# A nanobody at the active-site cleft of dihydrofolate reductase

The surface covered by this nanobody was a cleft in bacterial dihydrofolate reductase, with strands at its floor and helices and loops around it. Hydrophobic side chains lined much of the cleft, and charged ones bordered it. Every structure and binding outcome described here was computed by a predictive model, not measured.

Target sequence: MIVSAIVAAASNHVIGDGAGLPWHLSTDMKYFKRVTLDHHVIMGRKTFDSIDRPLPKRTNIVITRDLLYAGTGILVAHSVEEALTIAYDNDETEAFIVGGGEIYRESMAYCDKIYLTRVLAEPAGSVFFPELDPATWELSSSEAHPASEKDDHAFVIEVYTRKQ

Starting nanobody: QVQLQESGGGLVQAGGSLRLSCAASGFTFSTNGMGWYRQAPGKEREFVAWINPGGSTNYADSVKGRFTISRDNAKNTVYLQMNSLKPEDTAVYYCARLNYVYGVPFEYWGQGTQVTVSS

In silico complex, binder last:
């Protein structure tokens, strides 16, 4: 099973401050959906509580330490390891870590691939995506997208693979 | 819970006008960008218009000069004023909120409202 992280992060590594980032990036949204569709998506409880419903047409796994937590349309795990085991036992080929900041940090050691949309903006924020160590991560693809009527900012879709 | 409820769709003759409304709840409306998308039968959903929290707007080339997006933060409502309507504007129109929560895009859609433009 491939373990992947997928994220859109600003040039200053910001991914949020709890209120979300009001970027209109229609091209990136379609990319995210295309890559994750029909896969397991793994997120922390704070992220799930912020989105109010499961991501459609994906198997949603929510990580929490609350043993009594439950929700409609989700699977509950109590660690990153448990979430990955659930995905593996369901014959998953590629599982996607979709945040938040704590879950990205805790799961990084398990990741084989990183799908990073680098948004060319510097918003204020207090939650960050970890810097990728070039000794560990190799850039395997890069696609630049300009700002447009449907994309508020220019961005670069990057894919990183773990070095052997 | 995020809810988006469109209204104001209907049948209109070519060259006519229509105003769509979208009532929003379950989030802080004034700090979120809002938009309109549309879907004709057998086609993909396409971008129509977007308005940022500060009031800056963007439009698809096909609707520029004819459609105007606006918002009323006191009423948690986004509007689409559609003028000089054409048969090719016939579609289901969806109110949209796109938000990036910890770097992940989440899309919220209303139920849609039908707009039919007759010749």
């Amino acid at each position: 099973m491939i373990v992947s992280a997928i994220v859109a992060a600003a040039s200053n590594h910001v991914i949020g401050d709890g209120a979300g980032l009001p970027w209109h990036l229609s091209t990136d949204m379609k990319y995210f959906k295309r890559v994750t569709l029909d896969h397991h998506v793994i997120m922390g409880r704070k992220t799930f509580d912020s989105i109010d419903r499961p991501l459609p047409k994906r198997t949603n796994i929510v990580i929490t330490r609350d043993l009594l937590y439950a929700g409609t349309g989700i699977l509950v795990a109590h660690s990153v390891e448990e979430a990955l085991t659930i995905a593996y036992d369901n014959d998953e080929t590629e599982a996607f870590i979709v945040g938040g900041g704590e879950i990205y940090r805790e799961s990084m050691a398990y990741c084989d691939k990183i799908y990073l949309t680098r948004v060319l903006a510097e918003p204020a924020g207090s939650v960050f995506f970890p810097e990728l160590d070039p000794a560990t991560w190799e850039l395997s693809s890069s696609e630049a997208h300009p700002a447009s009527e449907k994309d508020d900012h220019a961005f670069v879709i990057e894919v990183y693979t773990r070095k052997q | 819970q995020v809810q988006l409820q469109e209204s104001g769709g209907g049948l209109v003759q070519a060259g006519g006008s229509l105003r769509l409304s979208c009532a929003a709840s379950g989030f802080t409306f004034s700090t979120n960008g809002m938009g309109w998308y549309r879907q004709a039968p057998g086609k993909e959903r396409e971008f129509v218009a977007w308005i940022n929290p500060g009031g800056s707007t963007n439009y698809a080339d096909s609707v520029k000069g004819r459609f105007t997006i606006s918002r009323d933060n006191a009423k948690n409502t986004v509007y689409l004023q559609m003028n000089s309507l054409k048969p090719e504007d016939t579609a289901v129109y969806y109110c949209a909120r796109l938000n990036y929560v910890y770097g992940v895009p989440f899309e919220y859609w209303g139920q849609g409202t039908q707009v039919t433009v007759s010749s």

Residues were numbered sequentially along each chain, not by an antibody scheme. The binder's third complementarity-determining region (CDR3) reached into the cleft, while CDR2 and framework residues lay against target H24, E149 and their neighbours. All mutations were made in the binder, each time on the working design, the best one up to that point.

## CDR3 in the cleft

The first design carried Y102H. The tyrosine had touched target G18, K46, T47, G100 and V127, and its backbone had hydrogen-bonded to that of target I15. Were the binder to take on Y102H, the predicted result would be little change in binding. Histidine kept most of these contacts and added a hydrogen bond to target T47, suggesting that a smaller polar ring could serve here. The mutation was not kept.

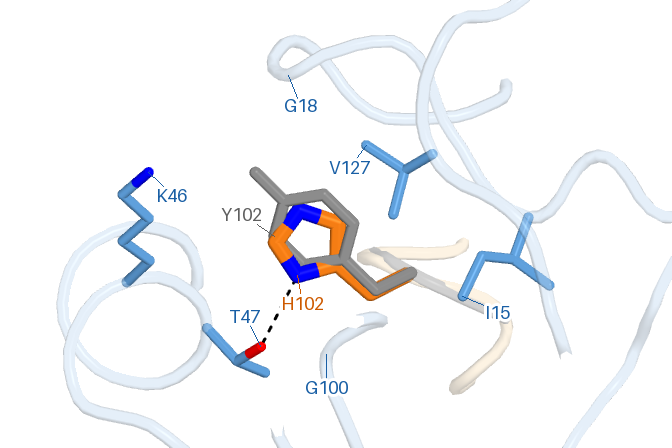
Y102H beside target I15, K46 and T47, with the old side chain in gray, the new one in orange and target residues in blue. Each close-up shows one of several predicted models, with close polar atoms joined by dashes; only those that persist from model to model count as bonds in the text.

Y100L/Y102T/P105A changed that position along with two others. Binder Y100 had rested against target A8, W23 and L25 and hydrogen-bonded to target D28, while P105 had met target M29 and F32. With these mutations in place, the binder was predicted to bind far worse, and they were dropped. The model could not place it reliably. Smaller side chains may have left the cleft underfilled, but no single mutation could be blamed.

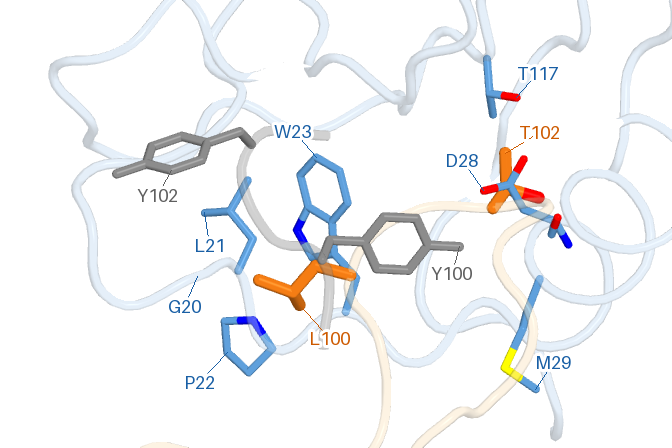
Y100L and Y102T, overlaid on the earlier pose, near target L21, W23 and D28.

E107I replaced a glutamate that had touched target M29 and formed a salt bridge with target K33. The binder ended up binding better in the model, and this became the working design. Isoleucine gave up the salt bridge but stayed against target M29, a methionine that probably suited a nonpolar partner. Elsewhere, binder N99 gained contact with target A19 and G20, and binder P53 parted from target P22.

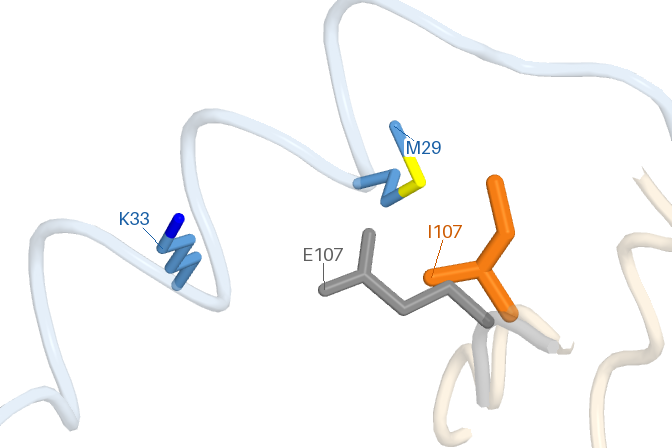
E107I with target M29 and K33.

P105F put an aromatic side chain where proline had lain against the helical target residues M29 and F32. One would expect this variant to bind far more weakly than the working design, so proline stayed. No dependable bound structure emerged. Phenylalanine may have been too bulky, or the loop may have relied on proline's restricted backbone.

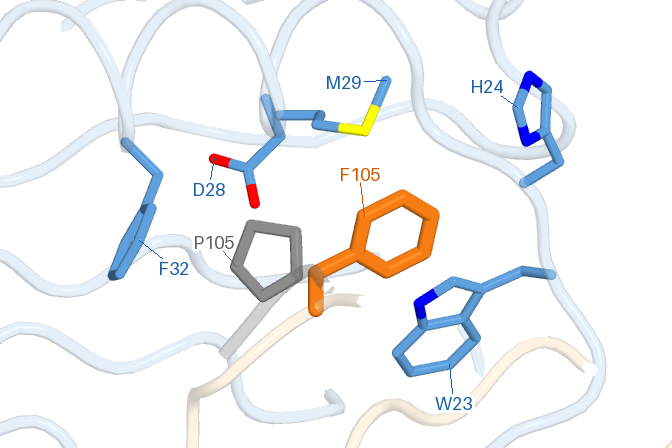
P105F near target D28, M29 and F32.

N99L removed an asparagine that had touched target G20 and hydrogen-bonded to the backbone of target A19 and L21. The predicted result was an improvement in binding, and N99L joined E107I in the working design. Leucine lay against target G20 and L21 without those hydrogen bonds. Nonpolar contact with this loop was apparently worth more than polar bonds that water could also supply.

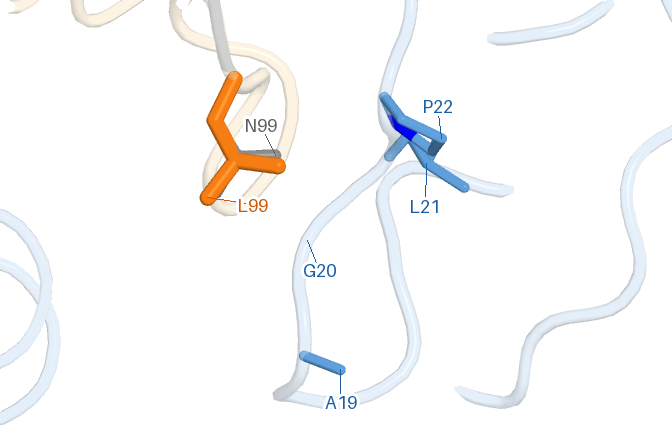
N99L beside the target loop from A19 to P22.

Y102E introduced an acid where tyrosine now touched target G18, G100 and V127. With it in place, modelled binding was far worse, and tyrosine was retained. Glutamate formed a salt bridge with target K46 and hydrogen bonds to the backbone of target I15 and G101, while binder V2 lost its hydrogen bond to target D52. These contacts did not explain so large a decline.

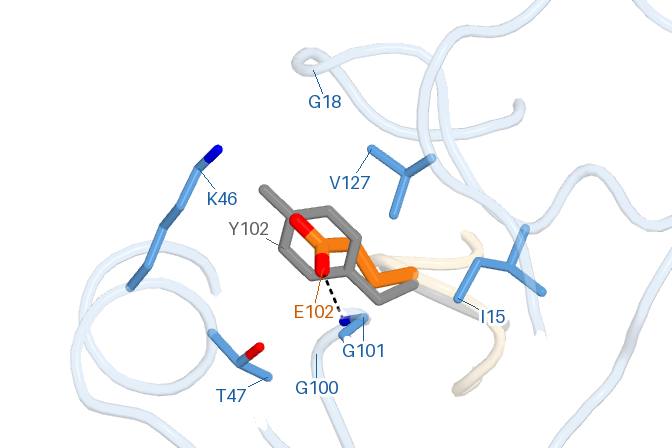
Y102E among target I15, K46, G101 and V127.

V104L enlarged a side chain that had sat against target F32 and V98. In the prediction, the binder ended up binding about as well as before, and the working design was unchanged. Leucine additionally reached target I51 and L55, while binder L99 lost touch with target L21. This hydrophobic pocket seemed to have room for the extra carbon without rewarding it alone.

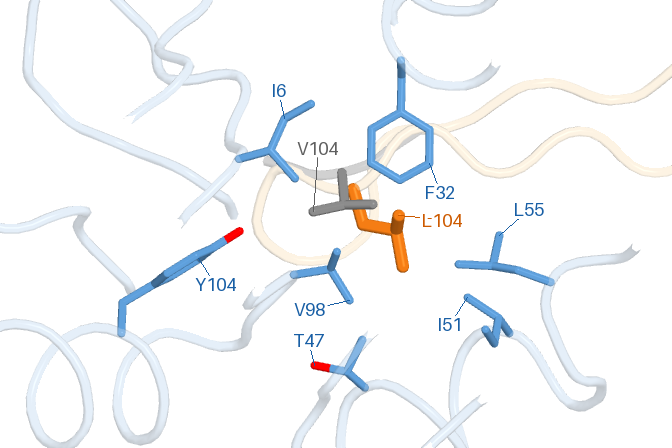
V104L among target F32, I51, L55 and V98.

## The CDR loops and the cleft margins

P53Y/L99T/F106G spanned CDR2 and CDR3. Binder P53 had lain by target P22, L99 against target G20 and L21, and F106 against target I51 and L55. Much weaker binding would be expected of this variant, which was set aside. Its position on the target was uncertain. Glycine would remove a hydrophobic ring and loosen the loop, a plausible cost that could not be separated from the other mutations.

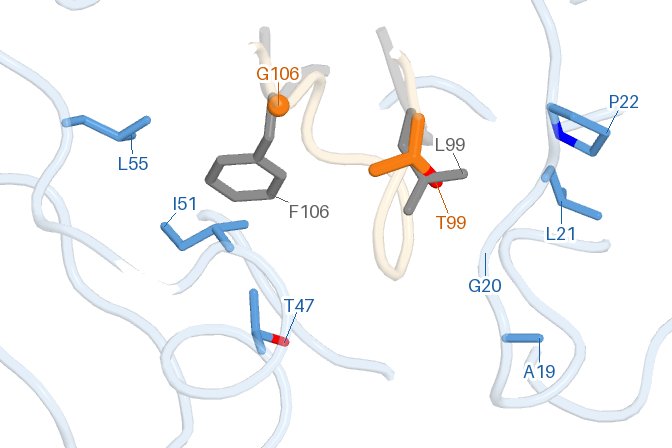
L99T and F106G with target G20, L21, I51 and L55.

V101I/G103Y/V104T altered the tip of CDR3. Binder V101 had touched target I51, V104 had touched target F32 and V98, and G103 had made backbone-to-backbone hydrogen bonds with target A8 and I15. Were the binder to adopt all three, the computed result would be a large loss of binding, so none was kept. No convincing complex was obtained. Tyrosine may not have fitted where glycine approached the strands, although a polar threonine in the hydrophobic pocket could also have contributed.

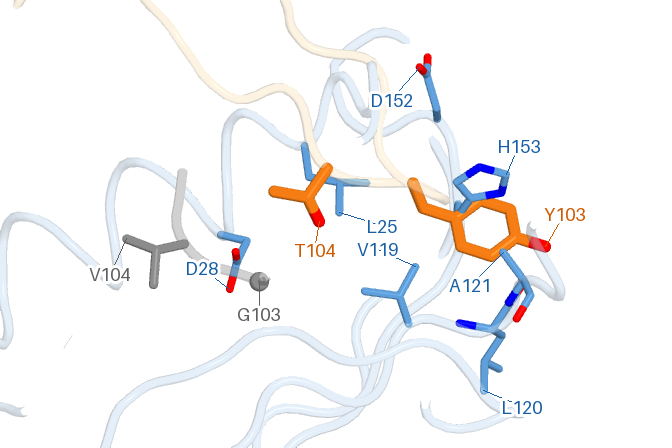
G103Y and V104T, overlaid on the earlier pose, with target L25, D28 and V119.

N52K lengthened a CDR2 residue that had only grazed target D152. With lysine in place, the binder was predicted to bind about the same, and asparagine stayed. The lysine formed a salt bridge with target D152, and binder K64 formed another with target E149. Such peripheral charge pairs may barely have repaid the cost of displacing water.

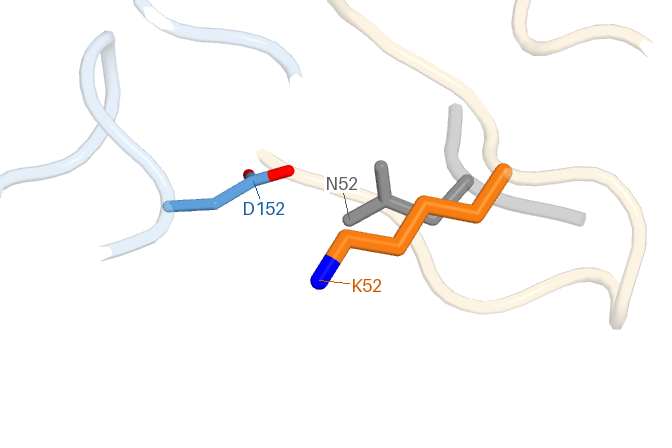
N52K with target D152.

In N58D/Y102K/G103A, the replaced asparagine had touched target E149, the tyrosine target G18, G100 and V127, and the glycine the backbone of target A8 and I15. This design ended up with far worse predicted binding and was discarded. The model settled on no clear arrangement. Repulsion from target E149 or K46, or crowding by even alanine's methyl group, could have been responsible.

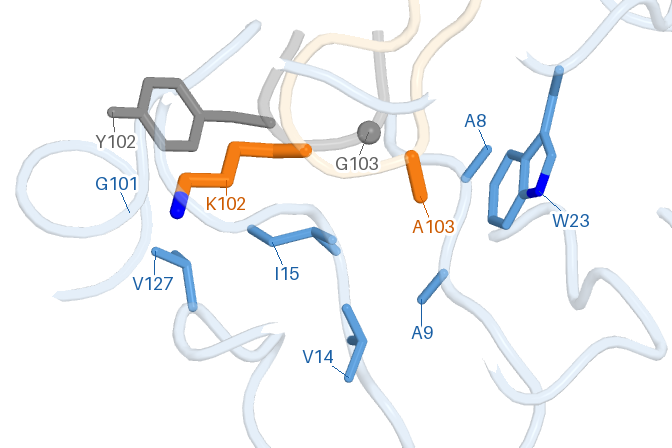
Y102K and G103A, overlaid on the earlier pose, near target A8, I15 and V127.

L98K placed a charge where leucine had rested on target H24 and M29. One would expect this variant to bind much more weakly, and it was not carried forward. Lysine hydrogen-bonded to target H24 and S26, but the binder shifted, and its framework residue Y37 lost its own bonds to those residues. Binder V2 also lost its bond to target D52. The new interactions appeared to come at the expense of established ones.

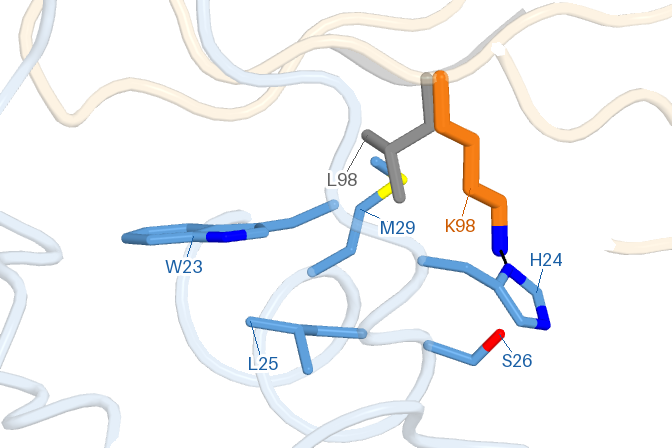
L98K beside target H24, S26 and M29.

G33F/Y102V/G103M combined CDR1 and CDR3 mutations. Binder G33 had scarcely reached target P22, Y102 had touched target G18, G100 and V127, and G103 had paired with target A8 and I15. The predicted result was a large loss of binding, and the working design stood. Without a trustworthy complex, crowding at either former glycine remained only a possible explanation.

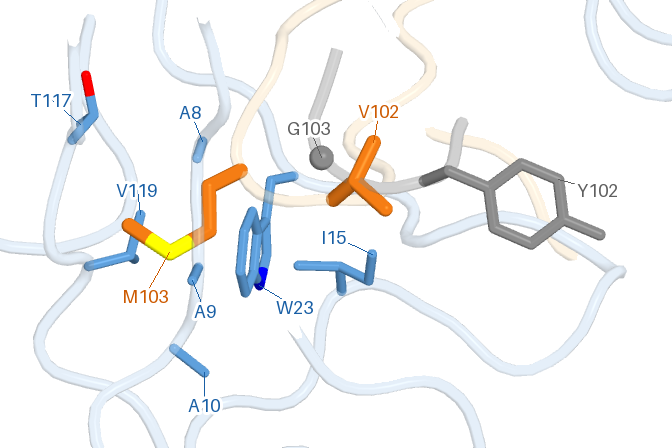
Y102V and G103M, overlaid on the earlier pose, near target A8, I15 and W23.

## The floor and hydrophobic wall of the cleft

N32D/Y102E/V104L changed a CDR1 residue with no consistent target contact, the tyrosine against target G18, G100 and V127, and the valine against target F32 and V98. With all three in place, the binder was predicted to bind better, and this became the working design. Binder E102 hydrogen-bonded to the backbone of target I15 and G101, this time without a salt bridge to target K46. Binder L104 extended to target I51 and L55, L98 gained target L25, and D32 still made no lasting contact.

An acid may suit the backbone amide of target G101, at the start of a helix. Yet Y102E alone had been strongly unfavorable, V104L alone had been neutral, and N32D was never isolated. The gain therefore belonged to the combination, and the contacts did not explain the reversal.

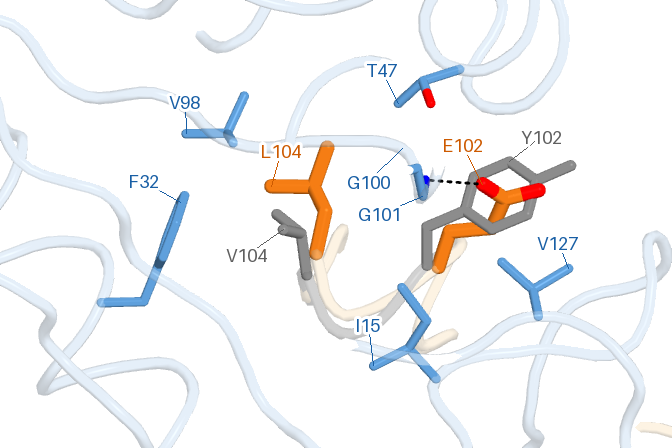
Y102E and V104L with target I15, F32, V98 and G101.

G103F added a ring to the glycine whose backbone had bonded to target A8 and I15. The binder ended up binding far worse in the model, and glycine was retained. No reliable placement was found. This single mutation supported the inference that the close approach to the target strands left little room for a side chain.

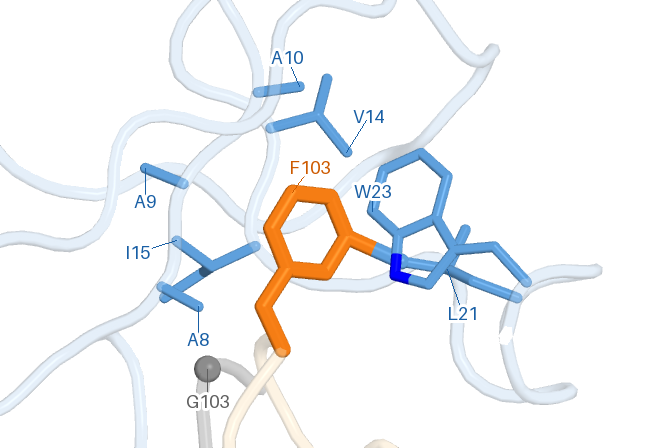
G103F near target A8, I15 and W23.

F106M exchanged a ring lying on target I51, R53 and L55 for a flexible chain. One would expect the variant to bind far more weakly than the working design, and it was rejected. Methionine kept target I51 and L55 but not R53. Binder Y108 also stopped resting on target I51, and binder Q1 lost its hydrogen bond to target D52. The broad, rigid ring may have organized this whole edge of the interface.

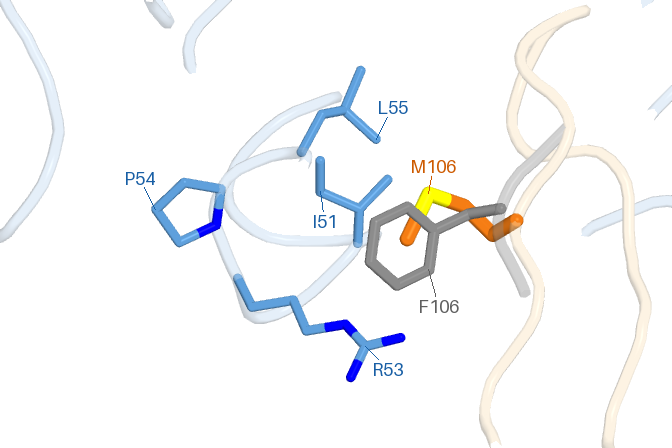
F106M beside target I51, R53 and L55.

L99V/Y100R/E102G altered one stretch of CDR3. Binder L99 had touched target G20, Y100 had sat among target A8, W23, L25 and D28, and E102 had bonded to target I15 and G101. Were the binder to take on these mutations, the predicted result would be a large loss of binding, so they were not adopted. The bound arrangement was unresolved. Arginine might have paired with target D28 but probably suited its nonpolar neighbours poorly, although its effect was not isolated.

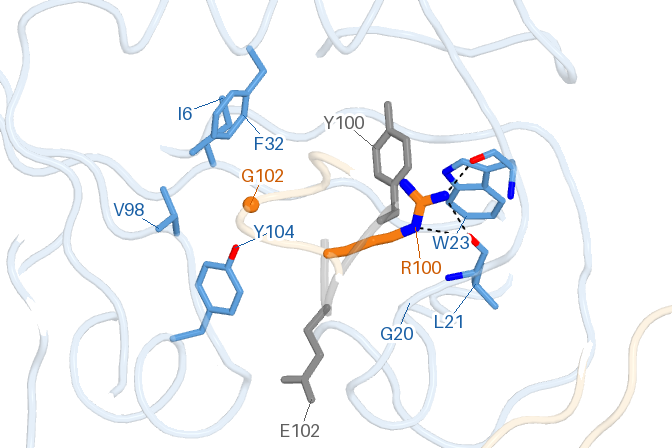
Y100R and E102G with target L21, W23 and F32.

## The resulting interface

The best design overall carried N32D/N99L/Y102E/V104L/E107I. It was predicted to bind far better than the starting nanobody, and its interface was modelled with confidence.

Final nanobody: QVQLQESGGGLVQAGGSLRLSCAASGFTFSTDGMGWYRQAPGKEREFVAWINPGGSTNYADSVKGRFTISRDNAKNTVYLQMNSLKPEDTAVYYCARLLYVEGLPFIYWGQGTQVTVSS

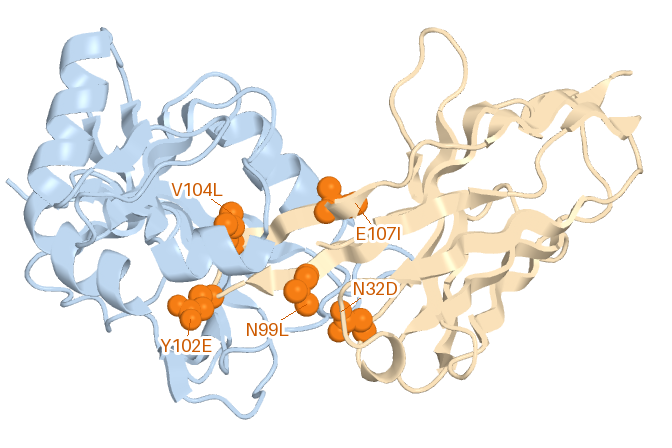
The whole final complex, with the target in pale blue, the binder in pale orange and side chains that differ from the start as orange spheres.

The predictions favored an interface carried by CDR3, with binder G103 pairing closely with the backbone of target A8 and I15. They favored proline at binder position 105 against target M29 and F32, and phenylalanine at 106 against target I51, R53 and L55. Aliphatic side chains were preferred at binder positions 98, 99 and 107. Binder Y100, combining a ring with a hydrogen bond to target D28, also appeared worth preserving, though it was only changed alongside other residues. Binder position 104 accepted valine or leucine, and 102 accepted tyrosine or histidine, with glutamate favored only together with N32D/V104L.

The predictions disfavored bulky rings at binder positions 103 and 105, a flexible substitute at 106, and a positive charge at 98. Added salt bridges did not by themselves improve predicted binding, which seemed to depend more on close backbone pairing and well-fitted nonpolar contact.